The target is a NUDIX domain-containing protein from the Bacteroidota/Chlorobiota group.

Target sequence: MKKLIDAYIYRESSNEIEFLILQRAKDRIYADQWRMVGGKVKQNEEYAHAALREIEEEVQLRPSFFWVVPSINTFFEDKTNQILHIPAFAAKAPGTFSPILDDEHKRYKWIHISEVSDYIFWPEQQRLMVLIANIVEKKQIVSEWIIKY

Starting minibinder sequence: NREIKRAIAGLEKLEEKLQSAIRKYVKLGKSGKMPPAVAQRIIKKLQVISAGVPDAIRALERLLAQ

Backbone model:
Amino acid sequence: MKKLIDAYIYRESSNEIEFLILQRAKDRIYADQWRMVGGKVKQNEEYAHAALREIEEEVQLRPSFFWVVPSINTFFEDKTNQILHIPAFAAKAPGTFSPILDDEHKRYKWIHISEVSDYIFWPEQQRLMVLIANIVEKKQIVSEWIIKY
Amino acid sequence: NREIKRAIAGLEKLEEKLQSAIRKYVKLGKSGKMPPAVAQRIIKKLQVISAGVPDAIRALERLLAQ
Repeated sequence: MKKLIDAYIYRESSNEIEFLILQRAKDRIYADQWRMVGGKVKQNEEYAHAALREIEEEVQLRPSFFWVVPSINTFFEDKTNQILHIPAFAAKAPGTFSPILDDEHKRYKWIHISEVSDYIFWPEQQRLMVLIANIVEKKQIVSEWIIKY
Repeated sequence: NREIKRAIAGLEKLEEKLQSAIRKYVKLGKSGKMPPAVAQRIIKKLQVISAGVPDAIRALERLLAQ
């Protein structure tokens, strides 16, 4: 069974939250599409470890704050006849953070929640970004969601 | 509005080149072909320039939305 994670990297300023999205390089699968950090969970790897590894590999961030989002991206994939359950993690970047991208991505952008539908086409990912923004803006992160690493 | 779109496209190309250059200096520092401290100083200067590019693009995109 394919095991995946998505990591939603965000930053805060003056009661606003922005999300980091990456544009795929032309010579990669899904060329020119915008996405958040994510990838496959390796054999014998914990989901949270995979999220932190992908964050480091794709943008070279050590998050200042890291937590599990209390909702999962679940969908049916007809091509493989599988229901996928993709855990979501949220990672706070410091305001001075500048990504260093791997060779699978060519650009990055910080987007406000009002712009999400212009770049992110999957409805469950849009919903999760809105959920994260609401939780963070209302300061409602529960201690049990926080991941110390 | 064509001029604004062309400026945005130019800035997008610049961002790609900045990221490629940053990756180059990361490799040079890690391989020892360049002293790591020198590579890191160059990377930080390129990152300052790079951080301004998305903000410039956003400002131009807001003009198109008016």

All structures and outcomes here are computational predictions assessed at the binding interface, not measurements.

The first mutant carries Ile22→Leu in the binder's helix 1, where isoleucine rests against target Ile100. In the prediction, it seems to bind more strongly than the starting design, and it becomes the running best. Leucine keeps the Ile100 contact, while binder Gln19, Arg23 and Gln47 gain hydrogen bonds to target Pro99, Leu101 and Ser98, respectively. Its different branching may let the binder settle against this loop, outweighing a lost salt bridge to target Lys106 and a lost contact with Tyr108.

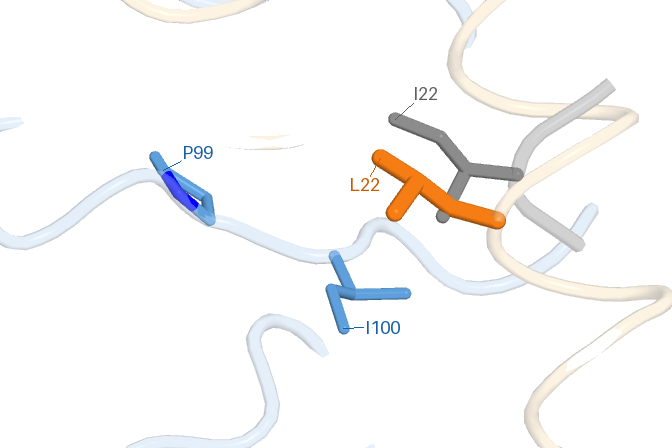
Ile22→Leu, with the old side chain in gray, the new one in orange, and target Pro99 and Ile100 in blue. In every panel, a dashed line is a polar contact in that particular model; the text goes by what most predictions agree on, which may be fewer bonds.

In helix 2, Asp55→Glu and Arg62→Ser change one residue that grazes target Arg11 and another with no lasting target contact. The mutant is classed as affinity-neutral by prediction and is set aside. Glu55 still only grazes Arg11, and Ser62 finds no partner, which probably explains the indifference.

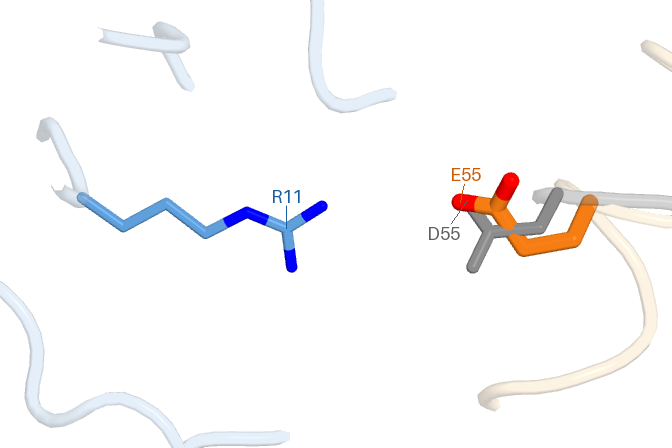
Asp55→Glu beside target Arg11.

Gln19→Glu comes paired with Arg62→Trp. Binder Gln19 hydrogen-bonds to the backbone of target Pro99 and Leu101 and leans on Leu101, whereas Arg62 is unengaged. This binder is predicted to fall far short of the running best, and no reliable bound arrangement emerges. Glutamate cannot donate hydrogen bonds as glutamine's amide does, a plausible cause, although the tryptophan may contribute.

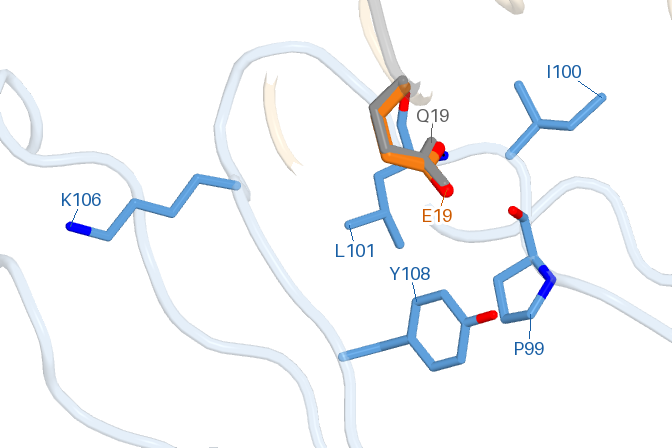
Gln19→Glu with target Pro99, Leu101 and Tyr108.

Glu16→Asp and Gln19→His alter that same glutamine and a glutamate that touches target Lys106 and pairs with Arg107. With both, the binder is expected to rank below the running best. Asp16 keeps the salt bridge, and His19 lies against target Leu101 and Tyr108, but the glutamine's hydrogen bonds vanish. Binder Leu22, Arg23 and Gln47 also lose interactions with the loop, suggesting a looser fit that cannot be assigned to either substitution alone.

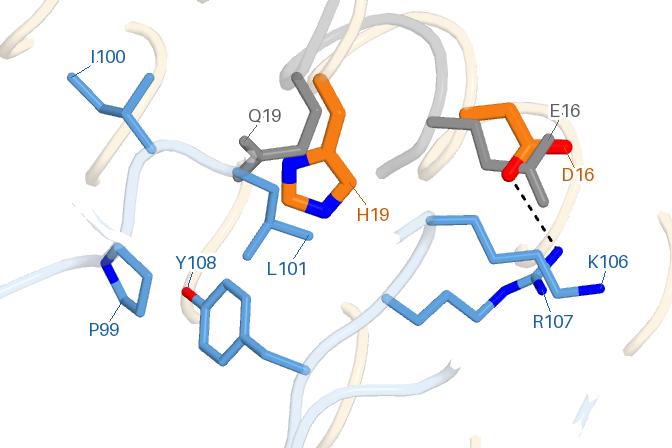
Gln19→His and Glu16→Asp with target Pro99, Leu101, Lys106, Arg107 and Tyr108.

Glu12→Lys reverses the charge of a binder residue lying against target Arg107. The modelled variant seems to bind about as strongly as the running best and is not kept. Lysine holds the contact despite the like charges, perhaps because a new salt bridge from binder Glu15 to Arg107 compensates.

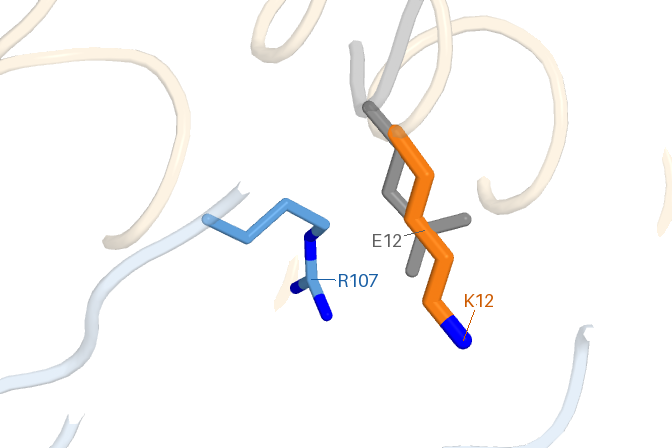
Glu12→Lys next to target Arg107.

Val26→Ala shortens a side chain that meets target Ile100. The computed classification is affinity-neutral, so valine stays. Alanine gives up Ile100 and merely brushes target Gln60, suggesting that this hydrophobic contact contributes little.

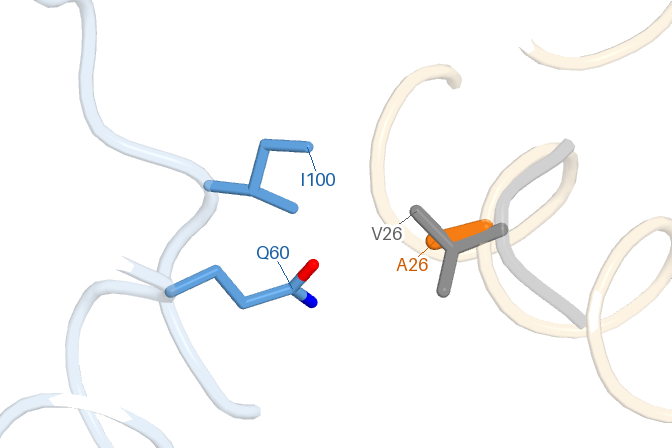
Val26→Ala with target Gln60 and Ile100.

Glu12→Lys, beside target Arg107, is now combined with Arg23→Val. Binder Arg23 stretches along target Leu101, Asp102 and Asp103, hydrogen-bonding to the backbone of the first two. The pair is predicted to underperform the running best by a wide margin, and the binder cannot be placed with confidence. Since Glu12→Lys alone is tolerated, suspicion falls on valine, which has neither arginine's reach nor its hydrogen-bond donors.

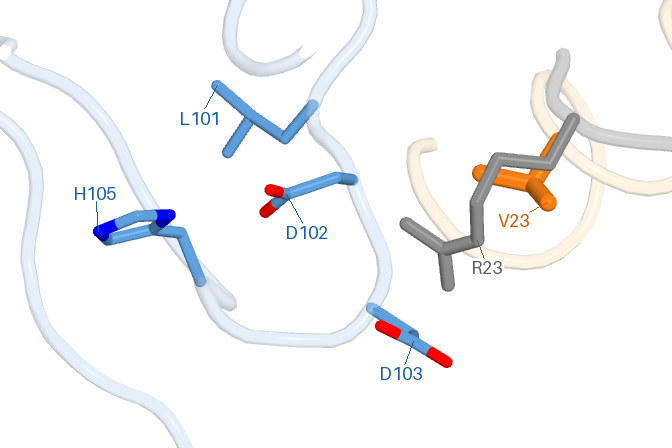
Arg23→Val with target Leu101, Asp102, Asp103 and His105.

Gln47→Ala trims a helix 2 residue that touches target Ser98 and Ile100 and hydrogen-bonds to Ser98 through both side chain and backbone. With alanine, the binder's predicted rank is below the running best. Only a glancing contact with Ser98 survives, so the glutamine probably helps fasten this end of the target loop.

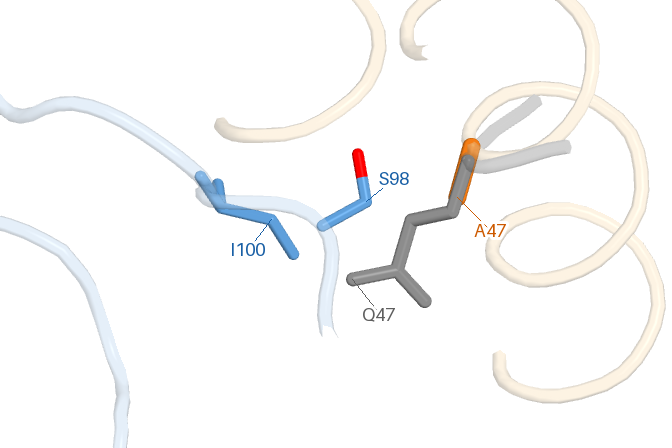
Gln47→Ala near target Ser98 and Ile100.

Arg58→Tyr replaces an arginine that forms salt bridges with target Glu18 and Glu115 and a hydrogen bond to the Trp110 backbone. As modelled, the variant appears to bind less strongly than the running best. Tyrosine makes no persistent contact, presumably because a neutral ring cannot stand in for a flexible cation at this acidic patch.

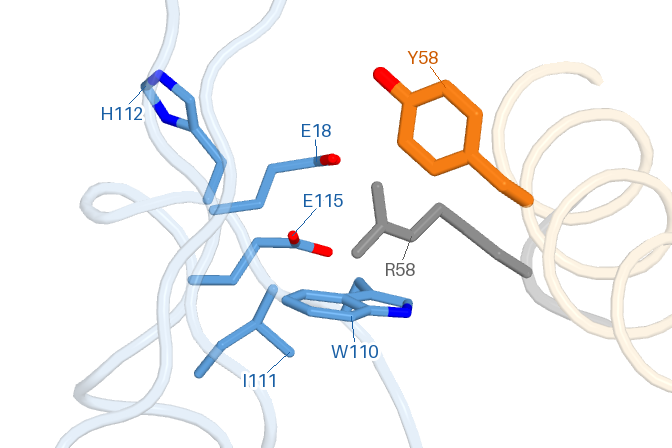
Arg58→Tyr with target Glu18, Trp110 and Glu115.

Arg23→His exchanges the arginine that hydrogen-bonds to the backbone of target Leu101 and Asp102. The prediction classes this mutant as affinity-reducing. Histidine still touches target Asp102 and Asp103 but makes neither hydrogen bond. Like valine, it is probably too short to reach those backbone groups.

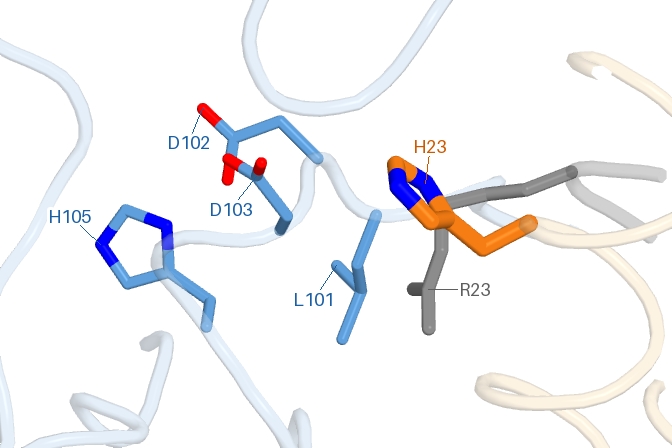
Arg23→His alongside target Leu101, Asp102 and Asp103.

Gln19→Tyr puts an aromatic ring in place of the amide bonded to target Pro99 and Leu101. This binder is computed to perform far worse than the running best. No trustworthy complex is available to inspect, but the ring plausibly crowds a site that suits a slender amide.

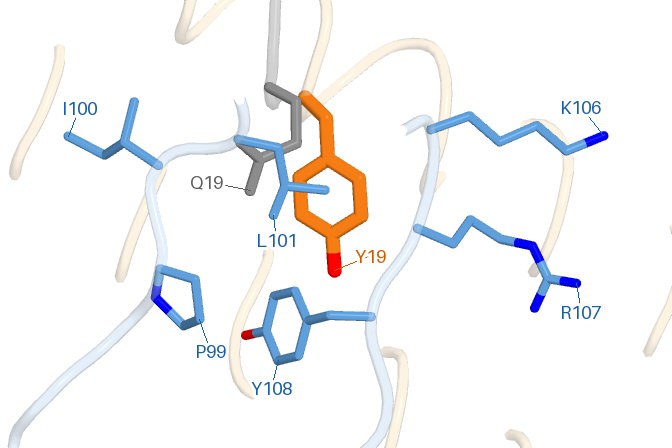
Gln19→Tyr among target Pro99, Leu101, Arg107 and Tyr108.

Glu15→His changes a helix 1 residue that only skims target Tyr108. With histidine, the binder is expected to rank above the running best, and the substitution is carried forward with Leu22. His15 sits against target Arg107 and Tyr108, while binder Glu16 regains its salt bridge to Lys106 and binder Gln19 its contact with Tyr108. A flat imidazole likely offers arginine and tyrosine a better packing surface than a carboxylate does.

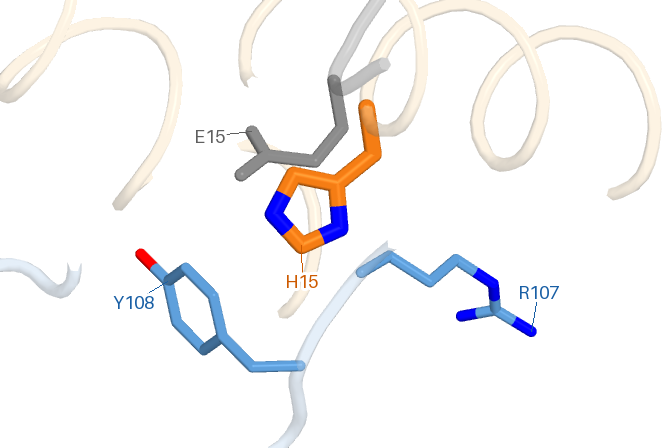
Glu15→His with target Arg107 and Tyr108.

Lys5→Arg affects a binder position with no stable target contact. The variant seems, by prediction, to bind about as well as the running best, and lysine is retained. Arginine finds no partner either, as might be expected of a conservative change away from the interface.

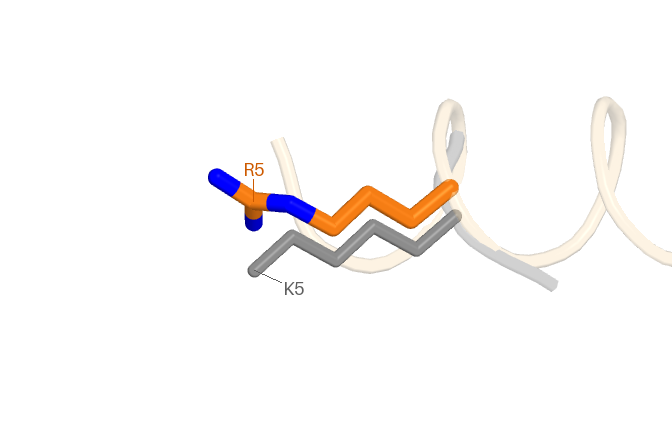
Lys5→Arg, with no target residue near enough to be drawn.

Gln19→Arg and Arg58→Ala change two binder residues that hydrogen-bond to the target backbone, the first at Pro99 and Leu101 and the second at Trp110. The predicted class is strongly affinity-reducing, with no dependable binding geometry. Arginine may be too long for position 19, and alanine cannot replace Arg58's side-chain bond, but their shares of the loss cannot be separated.

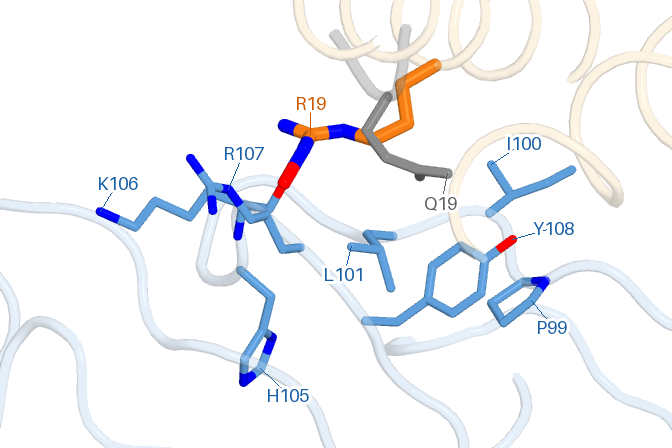
Gln19→Arg with target Pro99, Leu101, His105 and Tyr108.

Gln19→Tyr is tried with His15 present, where the glutamine touches target Tyr108 as well as bonding to the loop. The binder is again predicted to trail the running best badly, and its placement remains uncertain. The added packing from His15 apparently cannot make up for losing the amide.

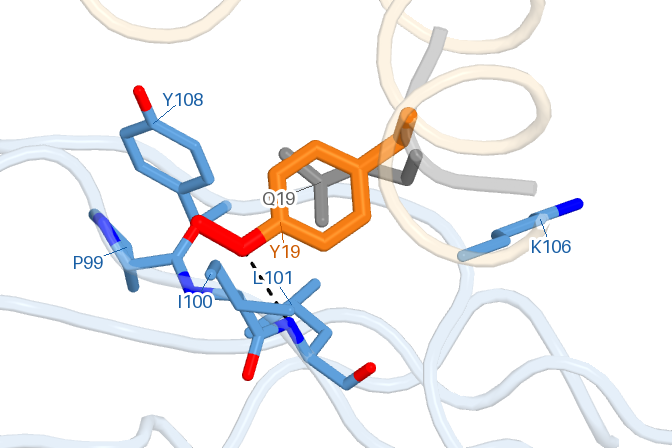
Gln19→Tyr with target Pro99, Leu101, Lys106 and Tyr108.

Ser50→Asp alters a helix 2 residue in faint contact with target Tyr108. With aspartate, the binder's computed rank is above the running best, so Asp50 joins His15 and Leu22. It hydrogen-bonds to Tyr108, probably because its carboxylate reaches farther than serine and readily accepts a bond from the tyrosine hydroxyl. That appears to outweigh losing the salt bridge to target Lys106 and a hydrogen bond to Ser98.

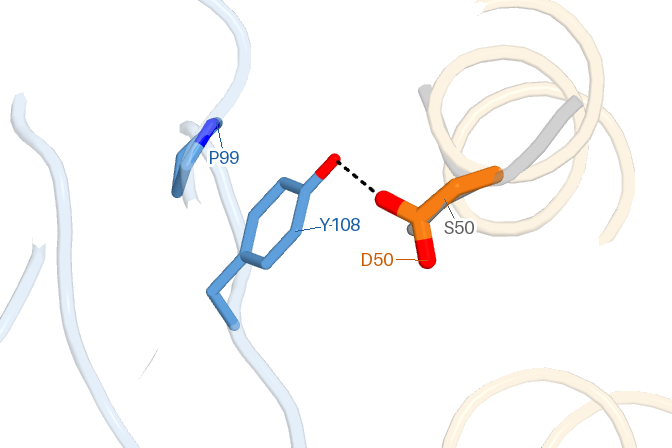
Ser50→Asp with target Pro99 and Tyr108.

Pro54→Val and Asp55→Ala replace a proline resting on target Tyr108 and a neighbour with no regular target contact. In the prediction, this mutant seems to bind more strongly than the running best, and both substitutions are kept. Val54 stays on Tyr108, binder His15 gains a hydrogen bond to that residue's backbone, and binder Glu16 gains a salt bridge to target Arg107, although binder Arg58 moves near the like-charged target Lys109. Proline and aspartate are both poor mid-helix residues, so a more regular helix may explain the gain, but neither change is tested alone.

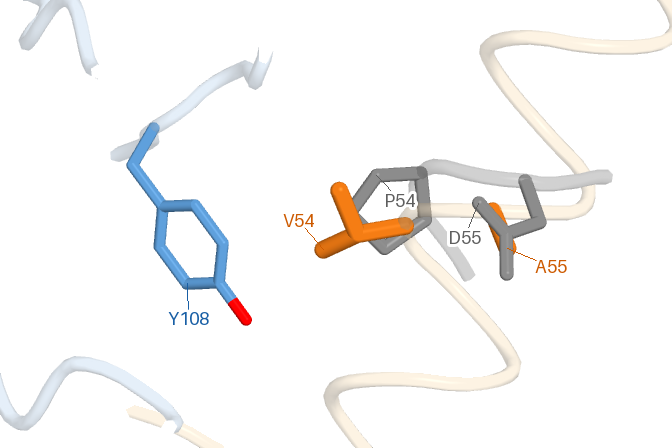
Pro54→Val and Asp55→Ala with target Tyr108.

The overall best design combines Glu15→His, Ile22→Leu, Ser50→Asp, Pro54→Val and Asp55→Ala. It is predicted to rank far above the starting design, with a confidently modelled interface.

Final sequence: NREIKRAIAGLEKLHEKLQSALRKYVKLGKSGKMPPAVAQRIIKKLQVIDAGVVAAIRALERLLAQ

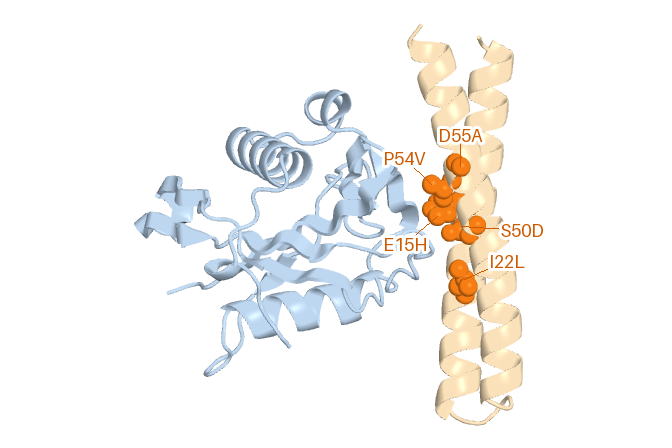
The whole final complex, with the target in pale blue, the binder in pale orange and the side chains that differ from the start as orange spheres.

The predictions favor a binder that hydrogen-bonds to the backbone of the target loop from Ser98 to Asp103. That calls for glutamine at binder positions 19 and 47 and arginine at 23, with leucine at 22 against target Ile100. Around target Tyr108, they favor histidine at 15, an acceptor such as aspartate at 50, and valine at 54 together with alanine at 55. Binder Glu12 and Glu16 complement target Arg107, while binder Arg58 reaches target Trp110 and Glu115. In the final model, binder Glu61 and Arg62 add salt bridges to target Lys109 and Glu115, respectively.

Binder positions 5, 12 and 26 tolerate the single substitutions tried. The changes to avoid are those that strip away hydrogen bonds to the target backbone: every mutant that replaces binder Gln19, Arg23, Gln47 or Arg58, alone or in a pair, is predicted to bind less well.